Reading a nanobody interface one side chain at a time

A glutamate sits on a helix of the DUF3892 domain-containing protein from Pseudomonadota, placing a negative charge beside a cluster of hydrophobic side chains. This protein is our target, and the binder is a nanobody. Every structure and binding effect described here is computed, and none is measured.

Target sequence: MATTIKCTARRMASGAAHEHISHLWWDRVEQSGKVLESGVCTREEMVAYIEKNGNASVWCPDRNPQLQGAWVHVHSNGRIKYVQTVADGRKTDNLLSLPQK

Starting nanobody: EVQLVESGGRLVRTGGSLRLSCAASGYTFSGYPMGWFRQAPGKEREVVAAISGSGGTTWYADSVKGRFTISRDNAKNTVYLQMNSLKPEDTAVYYCARKGPFGEGINKEENYARWGQGTQVTVSS

A model of the two together, with the target as the first chain:
Amino acid sequence: MATTIKCTARRMASGAAHEHISHLWWDRVEQSGKVLESGVCTREEMVAYIEKNGNASVWCPDRNPQLQGAWVHVHSNGRIKYVQTVADGRKTDNLLSLPQK
Amino acid sequence: EVQLVESGGRLVRTGGSLRLSCAASGYTFSGYPMGWFRQAPGKEREVVAAISGSGGTTWYADSVKGRFTISRDNAKNTVYLQMNSLKPEDTAVYYCARKGPFGEGINKEENYARWGQGTQVTVSS
Repeated sequence: MATTIKCTARRMASGAAHEHISHLWWDRVEQSGKVLESGVCTREEMVAYIEKNGNASVWCPDRNPQLQGAWVHVHSNGRIKYVQTVADGRKTDNLLSLPQK
Repeated sequence: EVQLVESGGRLVRTGGSLRLSCAASGYTFSGYPMGWFRQAPGKEREVVAAISGSGGTTWYADSVKGRFTISRDNAKNTVYLQMNSLKPEDTAVYYCARKGPFGEGINKEENYARWGQGTQVTVSS
């Protein structure tokens, strides 16, 4: 069965912007929403995963659960790579609405 | 960066017992599954035992089931392999490894991204 990675929580270090996300918690989910496993990763590990698996592999729910979530993409600020959701060609802030751990 | 250091490997007699330790340096140790692998001379490395990040799920190769026990102490960032009823066939270099965050299956070597340098276990007849 095809699965995707759903982001579920975040940890911040040294600031409040997307480049300051240090860790992401995640669930591996089936199309049905069934959770197969859960885990944690660093920002760098998430960047590597998306670079390997493409822009349709990791997503983050909307703050409003009735709305569709957005795919997570890799971005760079010139110093580091980081992750942020994109919907309809625009960067969105779904990851910053996740619960902090 | 995560570093893994195995210890406890030595020469033991057939039927003996040995406990291996793997000290991990890292801030989020408890969220990552861990595994013990072994490689005997002239053979491919094989998974021996694996344990989930929480410690709630374990897996064992059939060749060691009932004799070996994997455990972890997340407060000490340490994974253990208790080996009982050792046989000459258990002679190998034993490696501790950390599973990467995204691969399915704690018993699959391809899902492990961080490896220790190994500790030699030799079981004499």

Numbering runs sequentially along each chain, without an antibody scheme. The glutamate is target Glu45, which meets binder Tyr32 in the CDR1 loop and Arg98 and Pro101 in CDR3. Binder Phe102 lies against the hydrophobic cluster, and Glu104 reaches target Arg28. Each variant is made from and compared with the working design, the best one so far.

We begin with Y32F. Binder Tyr32 rests on target Val40 and hydrogen-bonds to Glu45. Does predicted binding go up, go down or stay flat?

Result: Down. The variant has no reliable modelled pose. Phenylalanine lacks only the hydroxyl, which suggests that the bond to Glu45 matters. Tyr32 stays.

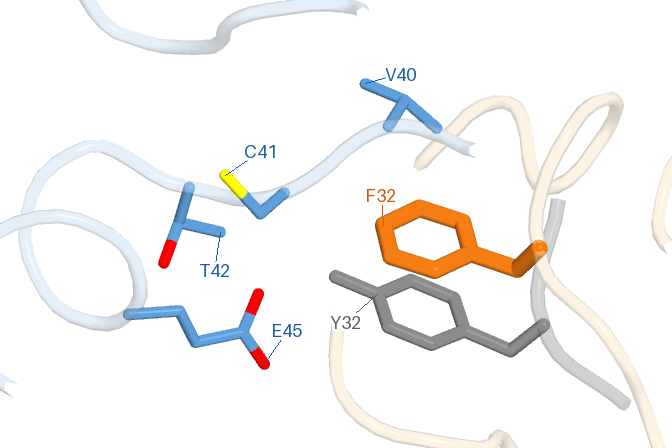
Y32F near target Val40 and Glu45, with the old side chain in gray, the new one in orange and target residues in blue. Throughout, dashed lines are the polar contacts of just the one model drawn; the discussion ignores those that don't recur across predictions.

Binder Thr28, in CDR1, only grazes target Arg11, His23 and Val40. Is the T28L variant predicted to be the better binder?

Result: Yes, predicted far better. Leu28 packs against target Arg11, His23 and Trp25. The longer, nonpolar side chain probably covers ring surfaces on these strands that threonine cannot reach well. T28L enters the working design.

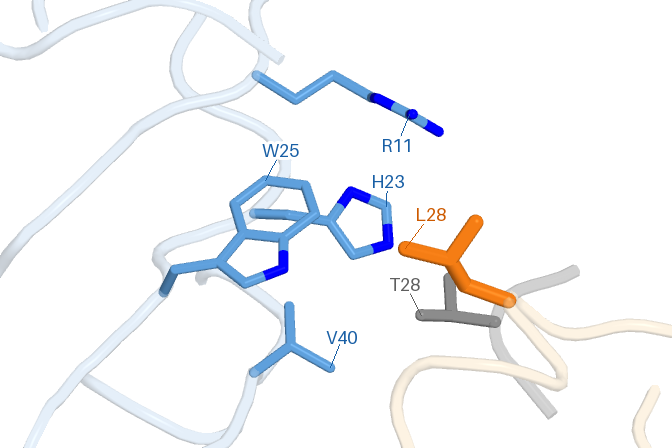
T28L beside target Arg11, His23, Trp25 and Val40.

Binder Glu104 leans on target Arg28 and forms a salt bridge with it, while lying near the negative Glu37. Does the charge reversal E104R tend to improve or spoil modelled binding?

Result: It tends to improve it. Arg104 still lies against Arg28, now with a like charge. Relief from repulsion by target Glu37 may outweigh the lost salt bridge, though no new bridge appears. E104R is carried forward.

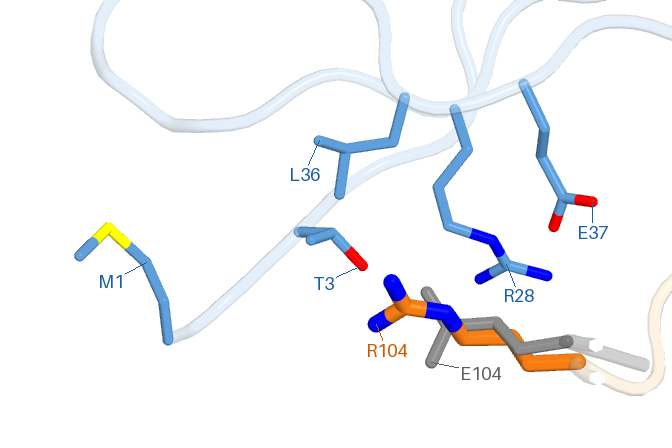
E104R beside target Arg28, Leu36 and Glu37.

Binder Ser54, in CDR2, has no lasting contact with the target. Is predicted binding up, down or flat with S54N?

Result: About flat. Asn54 finds no regular partner either, as might be expected of a polar swap away from the interface. The working design keeps serine.

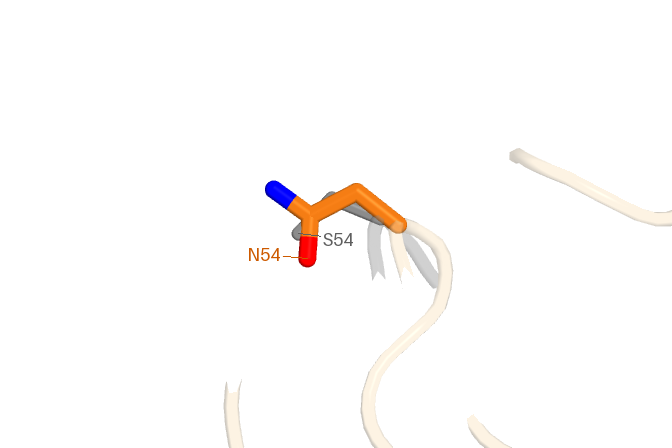
S54N, with no target residue close enough to draw.

Binder Pro101 sits against target Cys41 and Glu45. Is P101N predicted to bind better?

Result: No, predicted far worse. Asn101 still touches Cys41 and even gains a hydrogen bond to Glu45. Proline's ring may hold CDR3 in a useful shape and supply packing that this bond cannot replace, so it stays.

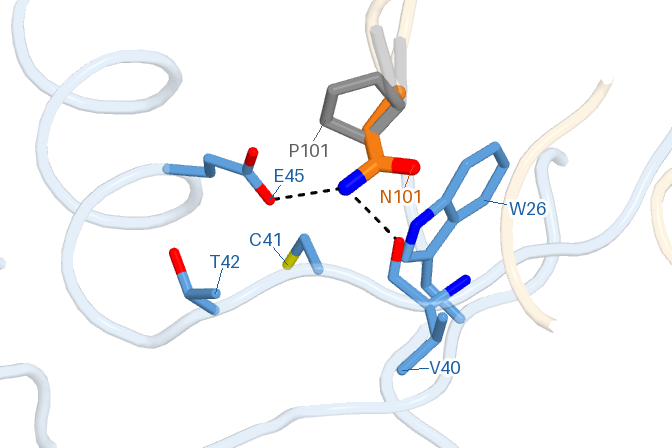
P101N among target Trp26, Cys41 and Glu45.

Binder Arg104 lies along target Arg28, positive next to positive. Does R104F improve or spoil computed binding?

Result: It spoils it. Phe104 packs against target Glu37 instead. Since arginine outperforms both an acidic and a neutral residue, a positive charge near Glu37 may be useful despite Arg28. Arg104 is retained.

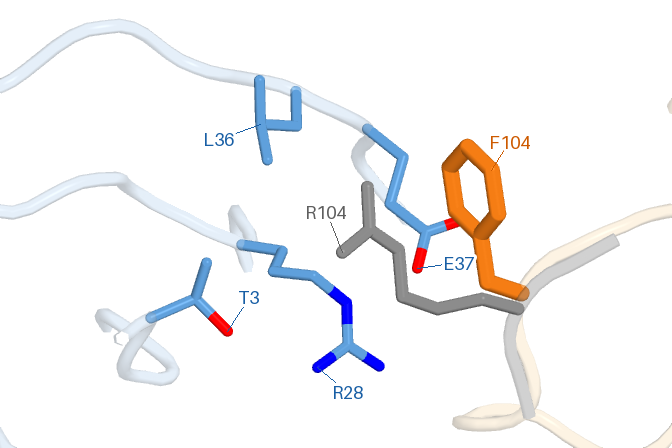
R104F near target Arg28, Leu36 and Glu37.

The next variant combines L28T, G31T and N111D. Binder Leu28 covers target Arg11, His23 and Trp25, Gly31 brushes target Gly39 and Val40, and Asn111 in CDR3 has no consistent contact. Which way does predicted binding move, if at all?

Result: Far down, with no dependable pose, and the variant is dropped. Giving up the leucine is a plausible cause, but the three effects cannot be separated.

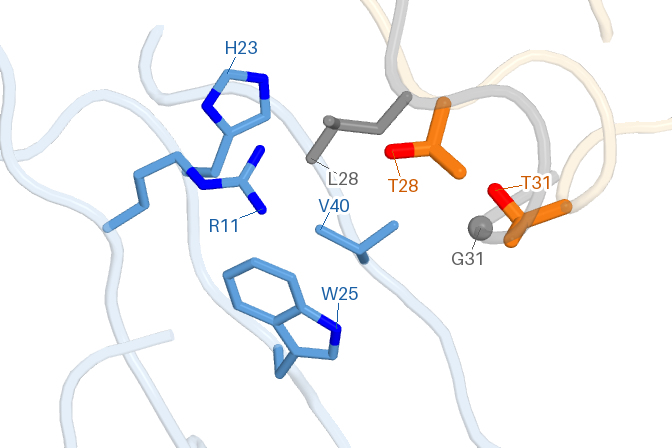
L28T and G31T with target Arg11, His23, Trp25 and Val40.

Y32R puts a positive side chain where binder Tyr32 meets target Val40 and Glu45. Is this predicted to be the better binder?

Result: No, predicted far worse. The nanobody cannot be placed with confidence. A charge opposite to Glu45 is apparently no substitute for a flat ring bearing a hydroxyl, and Tyr32 remains.

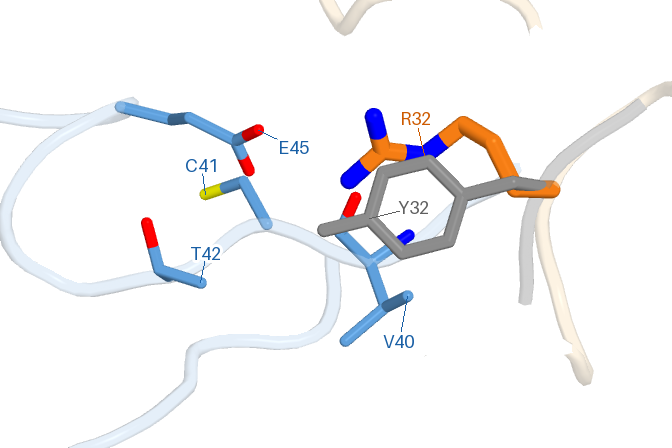
Y32R laid onto the earlier design's pose, near target Val40 and Glu45.

Now L28G, Y32F and R104Q come together. They replace the binder's leucine by target Trp25, its tyrosine by Glu45 and its arginine by Arg28. Do they tend to improve or spoil predicted binding?

Result: They spoil it badly, leaving the pose uncertain. The variant sheds a hydrophobic side chain, a hydroxyl and a charge, and any of these losses could contribute. None is kept.

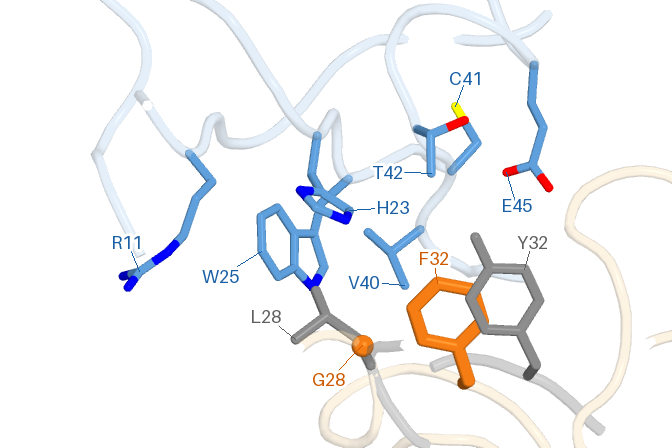
Y32F and L28G with target Arg11, His23, Trp25, Val40 and Glu45.

P33A, S54N and G103E alter one residue in each CDR. Binder Pro33, Ser54 and Gly103 all lack stable target contacts. Is computed binding up, down or flat?

Result: Up. The new residues make no stable contacts either, so contacts do not explain the gain. An effect on loop shape is possible, though no single substitution can take the credit. All three join the working design.

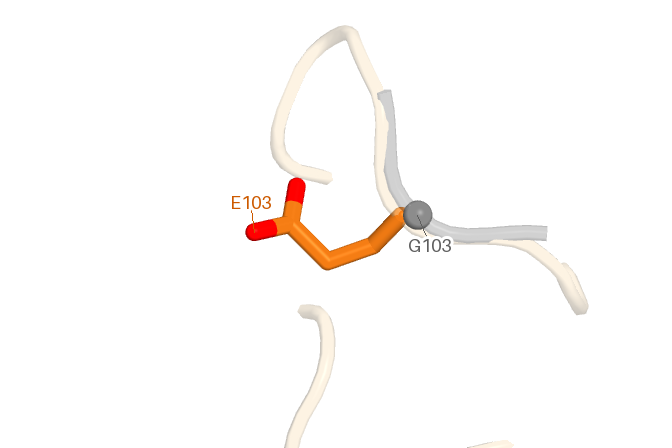
G103E, with no target residue near enough to show.

Binder Phe102 nestles among target Ile5, Trp26, Cys41, Met46 and Tyr49, and makes a backbone hydrogen bond to Arg28. Is F102Y predicted to be an improvement?

Result: No, predicted far worse, and no trustworthy pose emerges. In this largely nonpolar pocket between strands and helix, an added hydroxyl probably lacks room or a partner to replace the water it gives up. Phe102 stays.

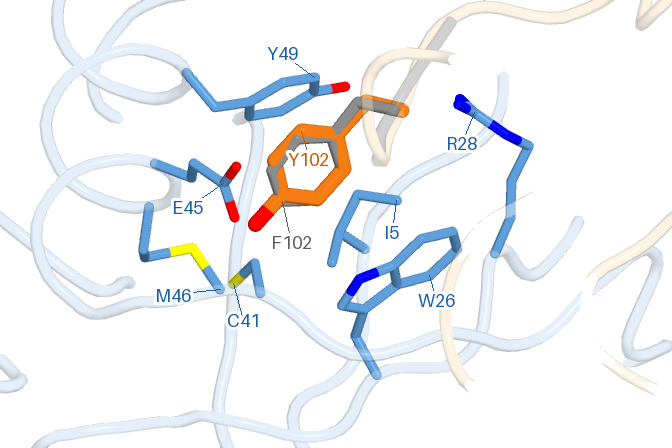
F102Y among target Ile5, Trp26, Cys41, Met46 and Tyr49.

F102W offers the same target pocket a larger ring system in place of binder Phe102. Does it help or harm modelled binding?

Result: It harms it greatly. Trp102 keeps the pocket contacts and the backbone bond, but binder Tyr32 loses its packing against target Val40. The extra bulk may shift the nanobody enough to disturb CDR1. The working design is unchanged.

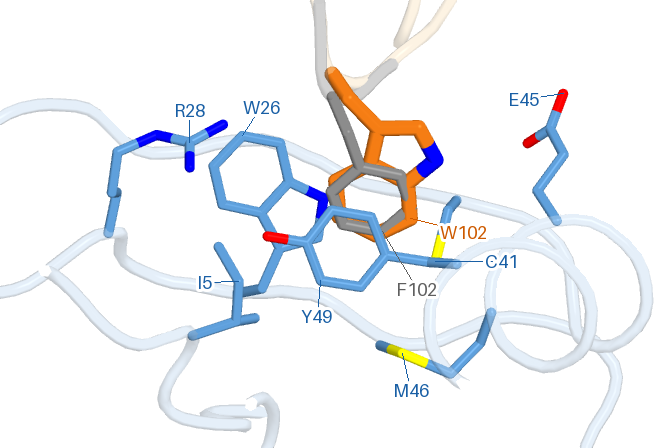
F102W among target Ile5, Trp26, Cys41, Met46 and Tyr49.

L28V, Y32N and R104G each shorten a binder side chain. The originals touch the target at the Trp25 patch, at Val40 and Glu45, and at Arg28, respectively. Does predicted binding rise, fall or hold?

Result: It falls steeply, and the variant is set aside. The shorter residues may fail to reach their partners, but without a reliable pose that remains a guess.

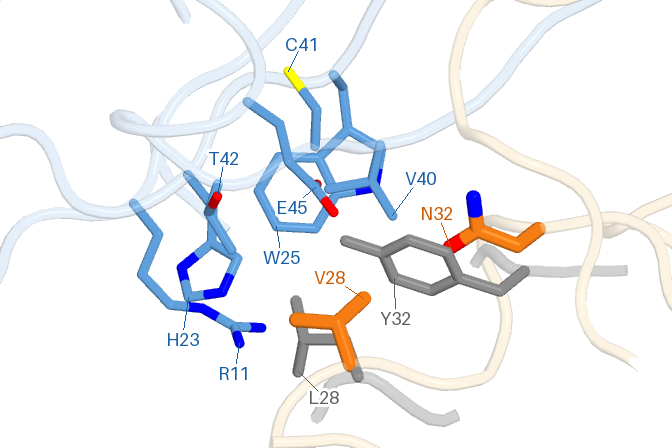
L28V and Y32N with target Arg11, His23, Trp25, Val40 and Glu45.

Y32F returns on the current working design, where binder Tyr32 presses against target Val40 and Glu45 and hydrogen-bonds to the latter. Is phenylalanine predicted to do better here?

Result: No, predicted far worse. Phe32 keeps the Val40 contact but loses both interactions with Glu45. This points directly to the hydroxyl's value, and tyrosine keeps its place.

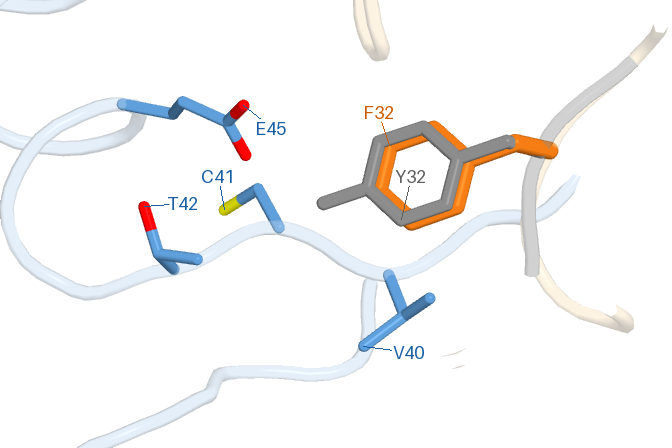
Y32F beside target Val40, Cys41, Thr42 and Glu45.

L28N swaps binder Leu28, which lies on target Arg11, His23 and Trp25, for a polar residue of similar size. Does it tend to improve or spoil predicted binding?

Result: It spoils it severely. Asn28 makes only glancing contact with target Arg11, Trp25 and Val40. As with threonine, a polar group seems poorly suited to covering this patch. Leucine stays.

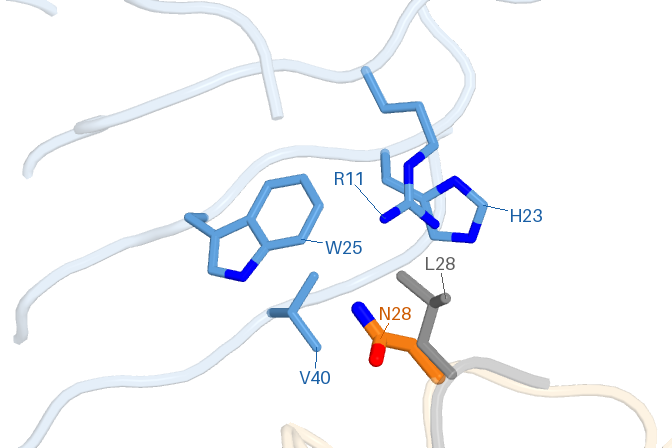
L28N beside target Arg11, His23, Trp25 and Val40.

Consider L28R, Y32R and R98H together. Binder Leu28 occupies the patch around target Arg11, while Tyr32 hydrogen-bonds to target Glu45 and Arg98 forms a salt bridge with it. Is modelled binding up, down or flat?

Result: Far down, with no credible pose, so nothing is adopted. Repulsion from target Arg11 and weaker pairing with Glu45 are both possible, and the share due to R98H is unknown.

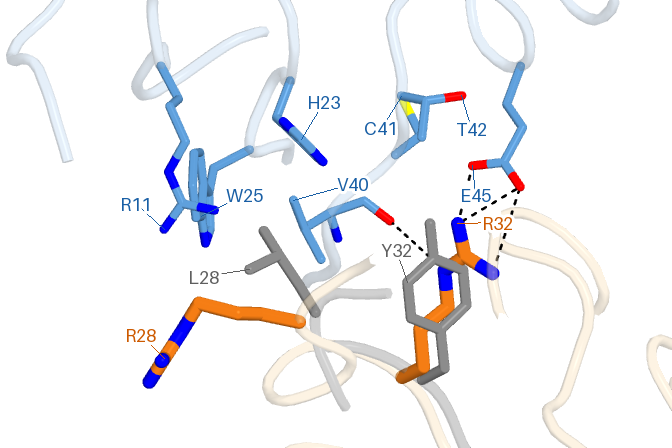
Y32R and L28R with target Arg11, His23, Trp25, Val40 and Glu45.

P101K introduces a lysine where binder Pro101 contacts target Cys41 and Glu45. Is it predicted to bind more strongly?

Result: No, predicted far worse, and its placement is unresolved. Like asparagine, lysine could pair with Glu45, yet neither supplies the compact, rigid ring that this position seems to need. Pro101 remains.

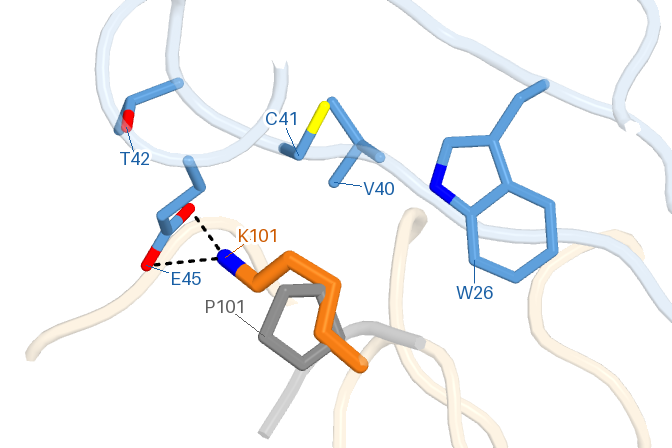
P101K among target Trp26, Cys41 and Glu45.

Y32E places a glutamate where binder Tyr32 engages target Val40 and Glu45. Does it improve or spoil computed binding?

Result: It spoils it by a wide margin, and no convincing pose is found. The ring and hydroxyl are gone, and the new carboxylate probably repels Glu45. Tyr32 is retained.

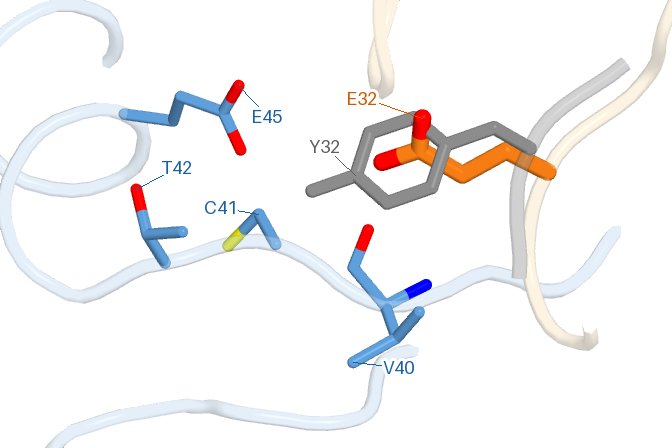
Y32E beside target Val40, Cys41, Thr42 and Glu45.

The best design overall carries T28L, P33A, S54N, G103E and E104R. It is predicted to bind far better than the start, with a confidently modelled interface.

Final nanobody: EVQLVESGGRLVRTGGSLRLSCAASGYLFSGYAMGWFRQAPGKEREVVAAISGNGGTTWYADSVKGRFTISRDNAKNTVYLQMNSLKPEDTAVYYCARKGPFERGINKEENYARWGQGTQVTVSS

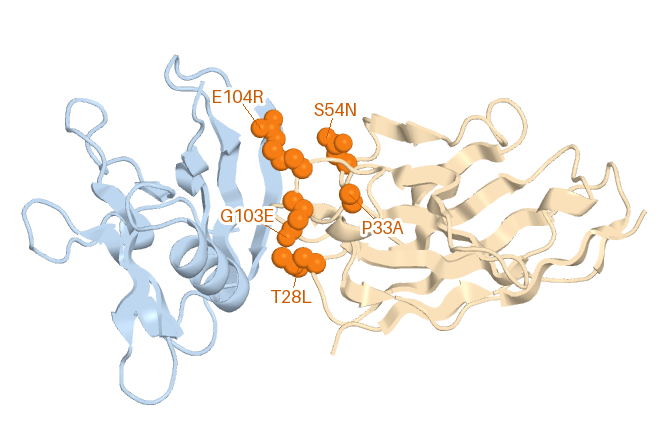
The final complex, with the target in pale blue, the binder in pale orange and side chains that differ from the start as orange spheres.

What does this target want from a binder? The predictions favor two well-fitted hydrophobic contacts: leucine at binder position 28 against target Arg11, His23 and Trp25, and phenylalanine at 102 in the pocket of target Ile5, Trp26, Cys41, Met46 and Tyr49. Around target Glu45, they favor tyrosine at binder position 32 and proline at 101. Binder Arg98 adds a salt bridge there, though it is never varied alone. At binder position 104, arginine is preferred to glutamate or phenylalanine.

The predictions argue against short or polar residues at binder position 28, losing the hydroxyl at 32, and adding a hydroxyl or bulk at 102. They also discourage trading Tyr32 or Pro101 for a new charged or polar partner for Glu45, where shape appears to count as much as complementary chemistry.